# Editing a minibinder against a Clostridium DUF3168 protein

A tryptophan sits on a loop at one end of this binding site. From there the surface runs past several methionines to a helix that carries both oily and acidic side chains. The target is a DUF3168 domain-containing protein from an unclassified Clostridium, and the sequence used may be just one domain of it. All structures and outcomes here are computed predictions, and none was measured in an assay.

Target sequence: MITVKNPVLDVFEKWLSNMQSIKGITCSMQKSAIPNKYPYSTIYMMGAPGNKWDLDGNESAIIPAFQVDSYAKGQKALSKAYEIDNISHQAMTEMGFRRTYGPEQIEGSDKTVVRVVSRYNRLYCGESF

Starting minibinder, 93 residues: SSEKEREFRREFRQFMFRFIREFMARFGKRFFPDFEPEDFDEEWFNRMMRQLENGDDDEEDDPKYRLSPDLRGTLRNFIEYFEPVFRHHFFNQ

This is the structural model for those sequences.
């Protein structure tokens, strides 16, 4: 059986391997996460204007895009959330992605929690990471 | 047409089955420890799709077919991401 080739699962794998260096981290791939433990980080796919996937195996270029959310709570939540984000940034740049948004603190309903958001994309032509 | 739309839904469903099978094989045990890899098959996938369409996994009596909130959210995100891309390719080919 021919498996549909796409970069999404390889991106998740590389990101997760880097995130595991953070003590006590909980990771997910949920788009609208409501964390119940901290520190917490999530990565998920984004749609981008003009993004085209060749699902039939044609060799066209695509622009995969991801958002990474990093959460921390407590006395040093701000610096911790930015530290978590920086580790995500290292993983994403090793895979050739560039940051297109952030890192930016986003205010939520719970003021004891810090959320930092970054977004990434790259031109992708089927190469390995 | 309604026949083309039915064909699209069948083809998209087959694509999602293959993608989610690979996802669960690579990440299922690491992130969803209650998931047993041998439980994934076409019946599991079909029940998962119904749960996502209905939005209520309390209807599943058998634990192997229940989706945790984390897994349900992850699978819903995949479907929401890929459907418009696959639709574009299907209807513009």
């Amino acid at each position: 059986m021919i498996t549909v080739k796409n970069p999404v699962l390889d991106v998740f794998e590389k990101w997760l391997s880097n995130m595991q260096s953070i003590k006590g981290i909980t990771c997910s791939m949920q788009k609208s996460a409501i964390p119940n433990k901290y520190p917490y980080s999530t990565i998920y796919m984004m749609g981008a204007p003009g993004n085209k996937w060749d699902l039939d195996g044609n060799e066209s270029a695509i622009i995969p895009a991801f958002q990474v959310d990093s959460y921390a709570k407590g006395q040093k939540a701000l610096s911790k959330a930015y530290e978590i984000d920086n580790i995500s940034h290292q993983a994403m740049t090793e895979m050739g992605f560039r940051r297109t948004y952030g890192p930016e603190q986003i205010e939520g309903s719970d003021k004891t929690v810090v959320r930092v958001v970054s977004r990434y994309n790259r031109l992708y032509c089927g190469e390995s990471f | 047409s309604s026949e083309k739309e039915r064909e699209f839904r069948r083809e998209f469903r087959q694509f999602m089955f293959r993608f989610i099978r690979e996802f669960m094989a690579r990440f299922g045990k690491r992130f969803f420890p209650d998931f047993e890899p041998e439980d994934f098959d076409e019946e599991w996938f079909n029940r998962m799709m119904r749960q996502l369409e209905n939005g209520d996994d309390d209807e599943e009596d058998d634990p192997k077919y229940r989706l945790s909130p984390d897994l349900r959210g992850t699978l819903r995100n995949f479907i929401e991401y890929f459907e418009p891309v696959f639709r574009h390719h299907f209807f513009n080919q």

In the starting model, the binder's first helix laid F19, F23 and F27 against the target helix around L9. Its third helix reached the target's M45 and that tryptophan, W53. A script chose the edits, all in the binder, and each variant was compared with the best design so far, called the reference.

## 1. D41N

The binder's D41 lay in a loop and had no lasting contact with the target. Swapping its carboxylate for an amide left predicted binding about the same. N41 also stayed clear of the target, so this charge seemed to matter little. The starting design remained the reference.

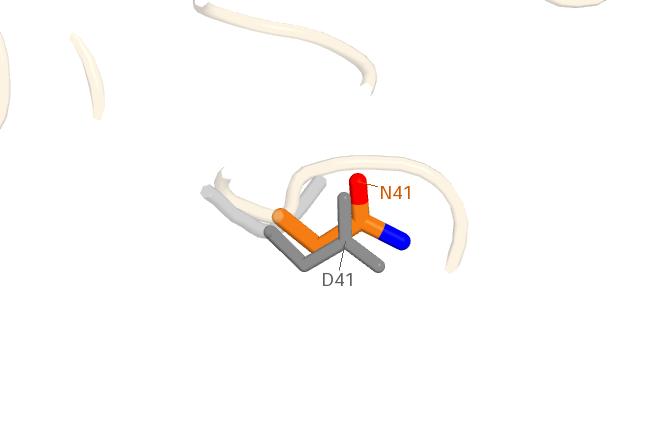
The D41N site, with no target residue near enough to draw; in the close-ups, the old side chain is gray, the new one orange and target residues blue. Throughout, dashed lines are the polar contacts of just the one model drawn; the text counts only contacts that most of the models share.

## 2. F32R

F32, another binder loop residue, likewise made no regular contact with the target. With arginine there, the design was predicted to bind far better, and it became the reference.

R32 did not engage the target either, but other contacts changed. The binder's E22 gained a salt bridge to the target's K5. The binder's R30 gave up its bridge to the target's E13 and settled against L16, while the binder's F31 left L16 and C27. A charged residue may suit this loop better than an oily ring, though the contacts do not explain so large a gain.

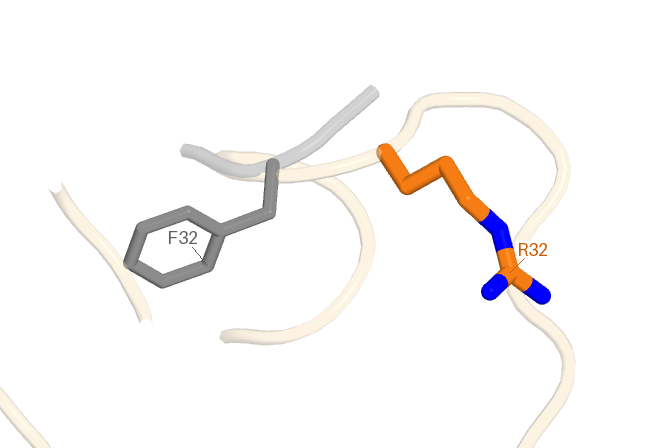
The F32R site, with no target residue within drawing range.

## 3. F78Y

In the binder's third helix, F78 rested against the target's F12 and M45. Adding a hydroxyl to its ring was predicted to impair binding severely. The model could no longer place the binder with confidence. A buried hydroxyl needs room and a hydrogen-bond partner, and this greasy patch probably offered neither.

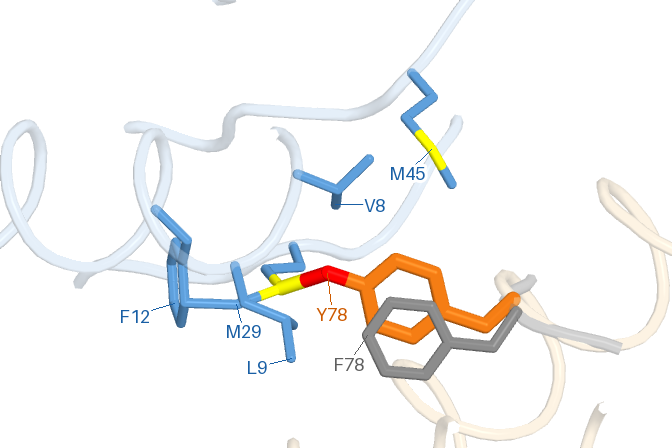
F78Y with the target's V8, L9, F12, M29 and M45.

## 4. D70N

D70, also in the third helix, only grazed the target's S28 and Q30. The asparagine variant came out behind in the prediction. N70 brushed the same residues and C27. Elsewhere, the binder's R26 gained a hydrogen bond to the target's L9 backbone, and the binder's E22 lost its bridge to K5. The negative charge may have been useful, but such faint contacts leave the reason open.

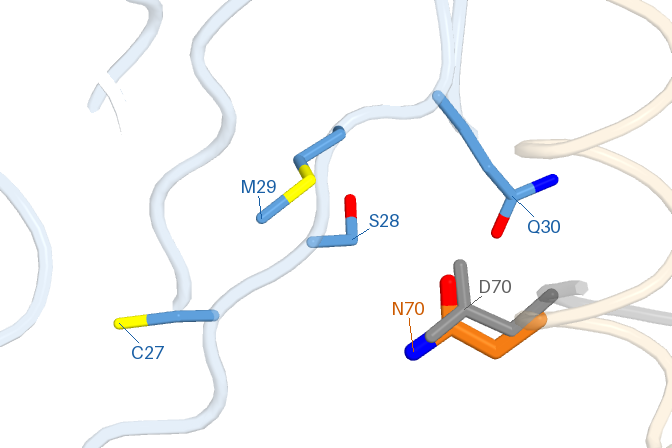
D70N beside the target's C27, S28, M29 and Q30.

## 5. F27S

From the first helix, the binder's F27 nestled among the target's L9, F12, E13, L16 and M29. Serine in its place made the design far less likely to bind, by the model, and no reliable arrangement of the complex emerged. So small and polar a side chain presumably left the hydrophobic pocket unfilled.

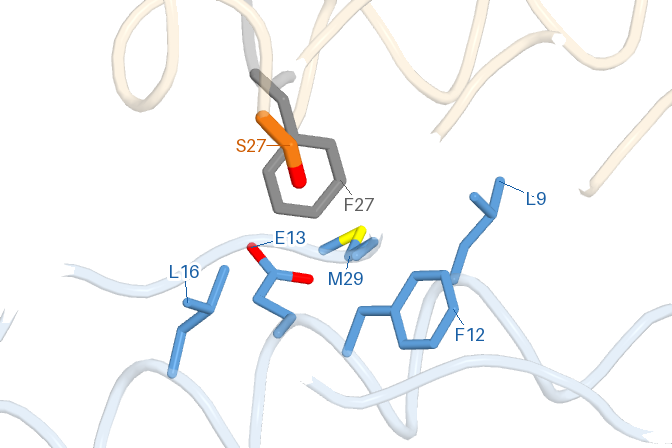
F27S amid the target's L9, F12, E13, L16 and M29.

## 6. Q14E

Q14 belonged to the binder's first helix but had no consistent target partner. Glutamate here was predicted to improve binding, so the reference now carried both F32R and Q14E.

E14 stayed off the target too. The binder's T74 gained a hydrogen bond to the backbone of the target's Q30, while the bridge from the binder's E22 to K5 disappeared. The new charge might have steadied an arginine-rich helix, but no direct contact accounts for the gain.

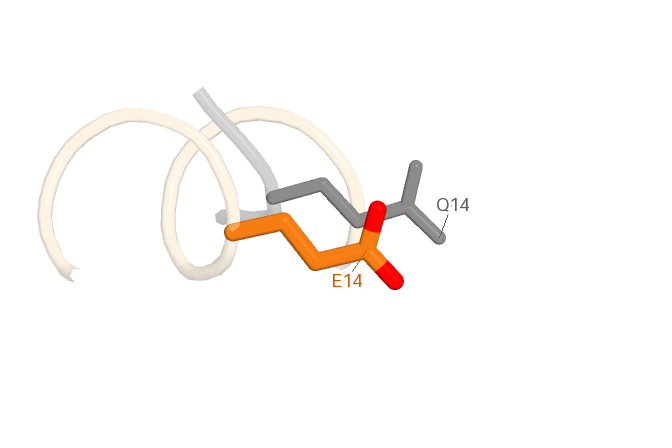
The Q14E site, with no target residue close enough to show.

## 7. E11Q

One helical turn earlier, the binder's E11 also lacked a stable contact with the target. Neutralizing it to glutamine put the design far behind in the prediction.

Q11 found no partner, yet the interface rearranged. The binder's F23 traded the target's F12 for M29, its F27 also reached M29, and its F78 picked up F12. The binder's F31 left the target's S28, and its D70 lost a hydrogen bond to the target's Y40. Negative charge on this stretch may help indirectly, though how is unclear.

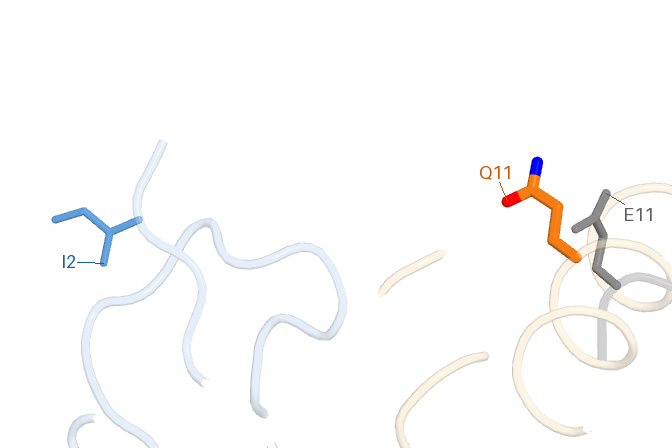
E11Q near the target's I2.

## 8. D70E

In the current reference, the binder's D70 hydrogen-bonded to the target's Q30 and Y40 and leaned on Y40. Glutamate, with the same charge and an extra carbon, was predicted to destabilize the complex greatly.

The binder shifted, and E70 merely lay against Q30. The binder's R30 found the target's C27 backbone, but its T74 lost the Q30 backbone. Since asparagine had also fallen behind, the position probably needed both aspartate's charge and its short reach.

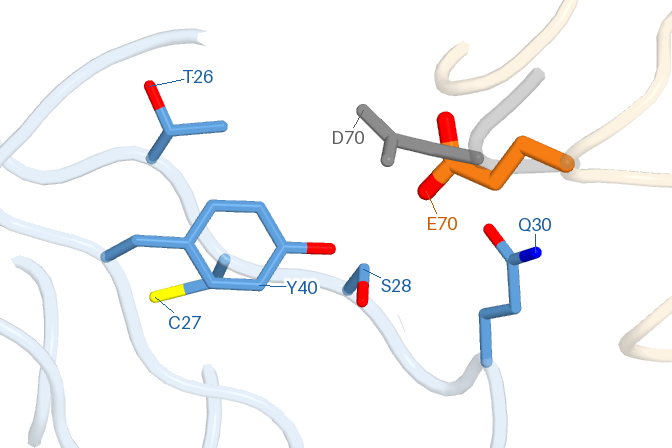
D70E with the target's T26, C27, S28, Q30 and Y40.

## 9. G73S

G73, in the binder's third helix, just skimmed the target's Q30. The serine variant was predicted to bind worse. S73 pressed against Q30, as did the binder's D70, which lost its hydrogen bond to Y40. The binder's F23 again moved from F12 to M29. Serine usually suits a helix better than glycine, but here even a small side chain may have crowded the target.

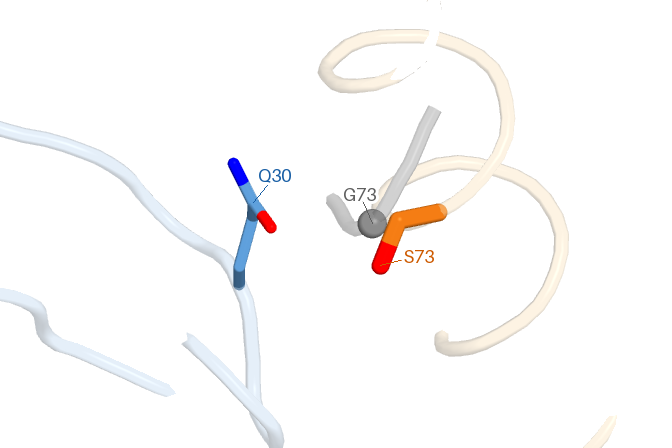
G73S next to the target's Q30.

## 10. F82H

Farther along that helix, the binder's F82 lightly brushed the target's N6 and V8. Histidine made no appreciable difference to the prediction, and the reference was kept. H82 had no regular target contact, and the binder's Y81 slipped off the target's G47. The phenyl ring had apparently contributed little, leaving room for a more polar one.

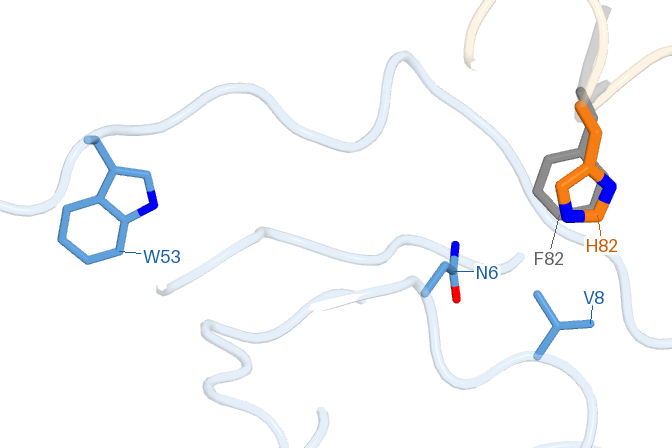
F82H with the target's N6, V8 and W53.

## 11. R26K

The binder's R26, in the first helix, lay along the target's L9 and formed salt bridges with D10 and E13. Lysine was predicted to impair binding. K26 kept the positive charge but only grazed the acids, and the binder's D70 gained contact with the target's S28. Arginine's longer reach and broad guanidinium group probably let it span the acidic pair in a way lysine could not.

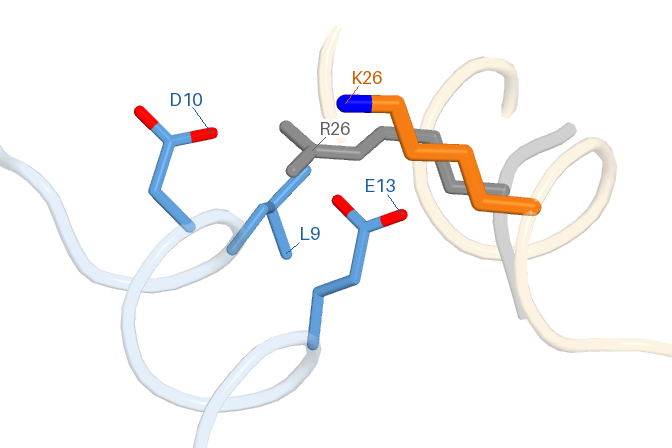
R26K facing the target's L9, D10 and E13.

## 12. F19L

On the same helix, the binder's F19 covered the target's V8 and L9. With leucine, the design was less likely to bind, by the model. L19 held on to L9 but not V8, and the binder's T74 lost its bond to the Q30 backbone. Leucine is hydrophobic too, so the likely shortfall was size.

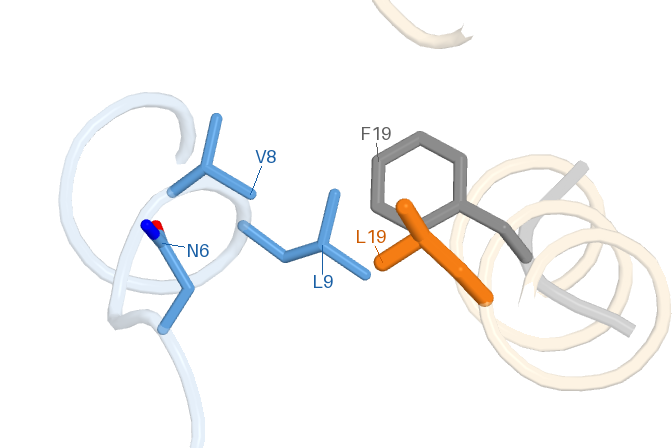
F19L beside the target's N6, V8 and L9.

## 13. F27Y

The binder's F27 now sat against the target's L9, F12, E13 and L16. Tyrosine was predicted to bind far worse.

Y27 hydrogen-bonded to the backbone of L9 and E13 and touched E13, L16 and M29, but it lost F12. The binder's F23 left F12 as well, and its D70 lost the bond to Q30. Accommodating the hydroxyl probably displaced the ring, at a cost the new hydrogen bonds did not repay.

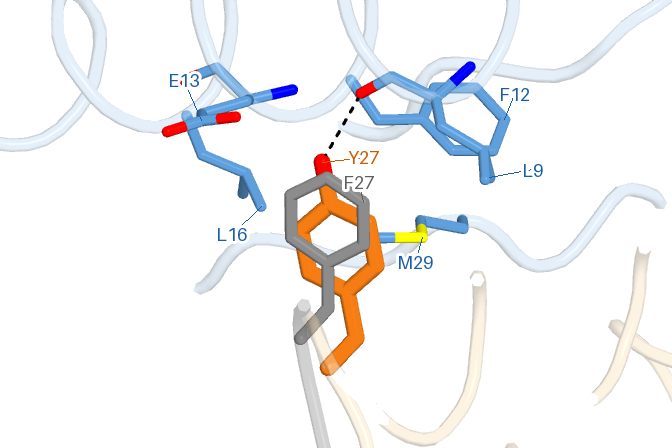
F27Y among the target's L9, F12, E13, L16 and M29.

## 14. F27W

This edit put tryptophan in place of the binder's F27, in the same pocket of L9, F12, E13 and L16. The variant came out far behind in the prediction, with no trustworthy placement on the target. The indole was probably too bulky. Together with serine and tyrosine, it suggested a pocket closely matched to a plain phenyl ring.

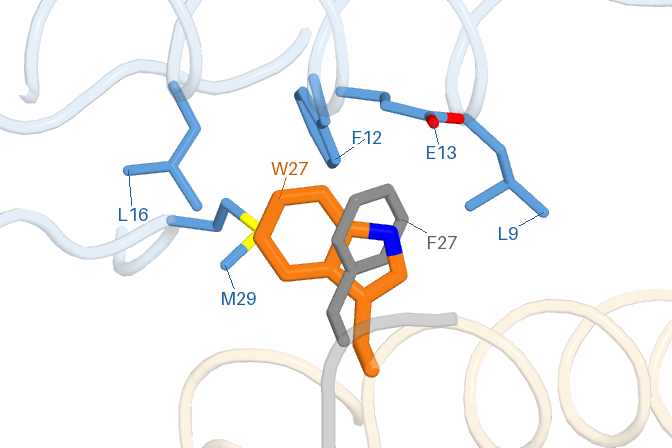
F27W with the target's L9, F12, E13, L16 and M29.

## 15. F23I

A turn away, the binder's F23 touched the target's L9 and F12. Isoleucine was predicted to destabilize the complex substantially. I23 reached only L9. The binder's F78 moved onto the target's V8 and L9, and its D70 came away from Y40. A shorter, branched side chain likely could not replace the ring against F12, leaving its neighbors to repack.

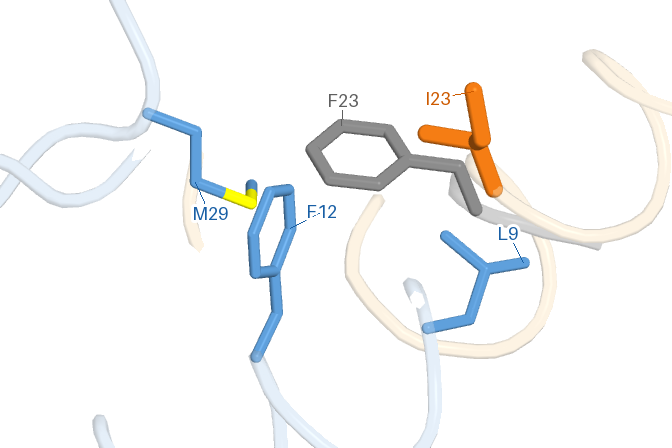
F23I against the target's L9, F12 and M29.

## 16. R26W

Here tryptophan replaced the binder's R26, which rested on the target's L9 and bridged to D10 and E13. The model rated this design far less likely to bind and could not settle on a convincing complex. A bulky, neutral ring cannot form salt bridges, which may explain why it fared worse than lysine.

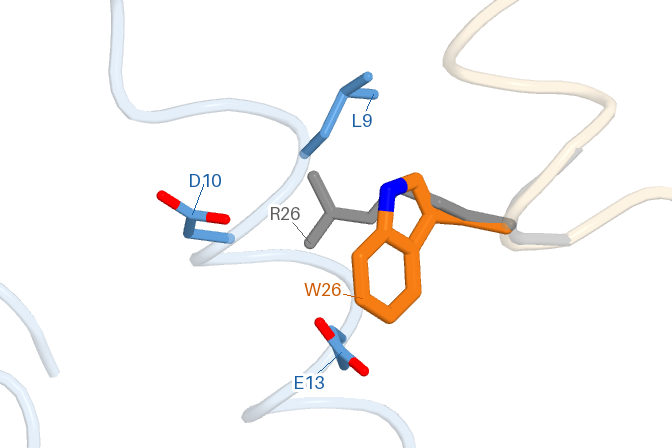
R26W, with the variant laid onto the earlier design's pose, beside the target's L9, D10 and E13.

## 17. F86L

Toward the end of the third helix, the binder's F86 leaned on the target's loop residue L55. The leucine variant was predicted to bind worse. L86 kept no lasting target contact, the binder's F23 switched from F12 to M29, and its D70 lost the bond to Y40. Leucine was probably too short to hold this edge of the interface.

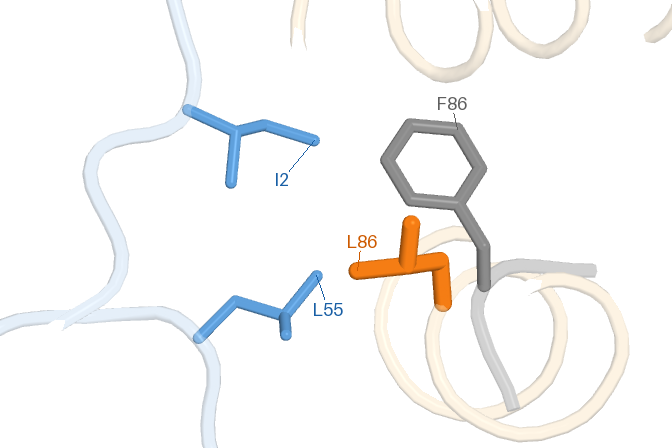
F86L with the target's I2 and L55.

## The best design

The best design carried F32R and Q14E. It was predicted to bind far better than the start, with a confidently modelled interface, although neither edited residue held a contact with the target.

Final sequence: SSEKEREFRREFREFMFRFIREFMARFGKRFRPDFEPEDFDEEWFNRMMRQLENGDDDEEDDPKYRLSPDLRGTLRNFIEYFEPVFRHHFFNQ

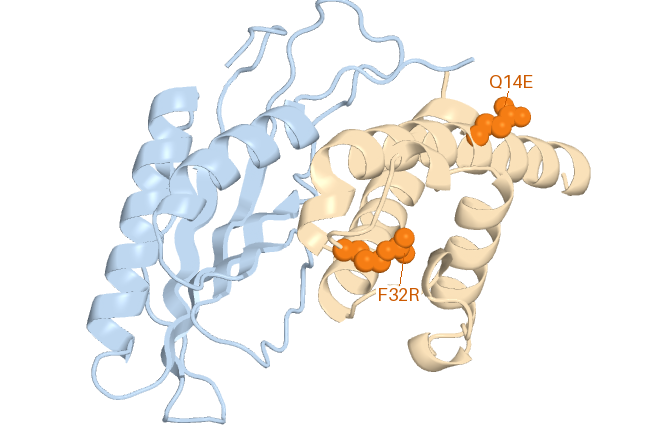
The whole final complex, with the target pale blue, the binder pale orange and the side chains that differ from the start as orange spheres.

## What this target wants

The predictions favor phenylalanines against the hydrophobic surface formed by the target's V8, L9, F12, L16, M29 and M45. The binder's F23, F27 and F78 appeared especially sensitive, while F19 and F86, the latter on the target's L55, each did better than leucine. The binder's Y81 also lay across the target's M45, M46 and G47, but was never varied.

At the polar edges, the model prefers arginine at binder position 26, facing the target's D10 and E13, and aspartate at 70, facing Q30 and Y40. Glycine at 73 seems to leave room beside Q30. Away from direct contact, it favors glutamate at 11 and 14 and arginine at 32, for reasons that remain uncertain, while 41 and 82 tolerated the edits tried.

The predictions argue against shrinking the contacting phenylalanines, adding a hydroxyl at 27 or 78, or putting tryptophan at 26 or 27. They also caution against assuming that the same charge is enough, since both lysine for arginine and glutamate for aspartate were predicted to impair binding.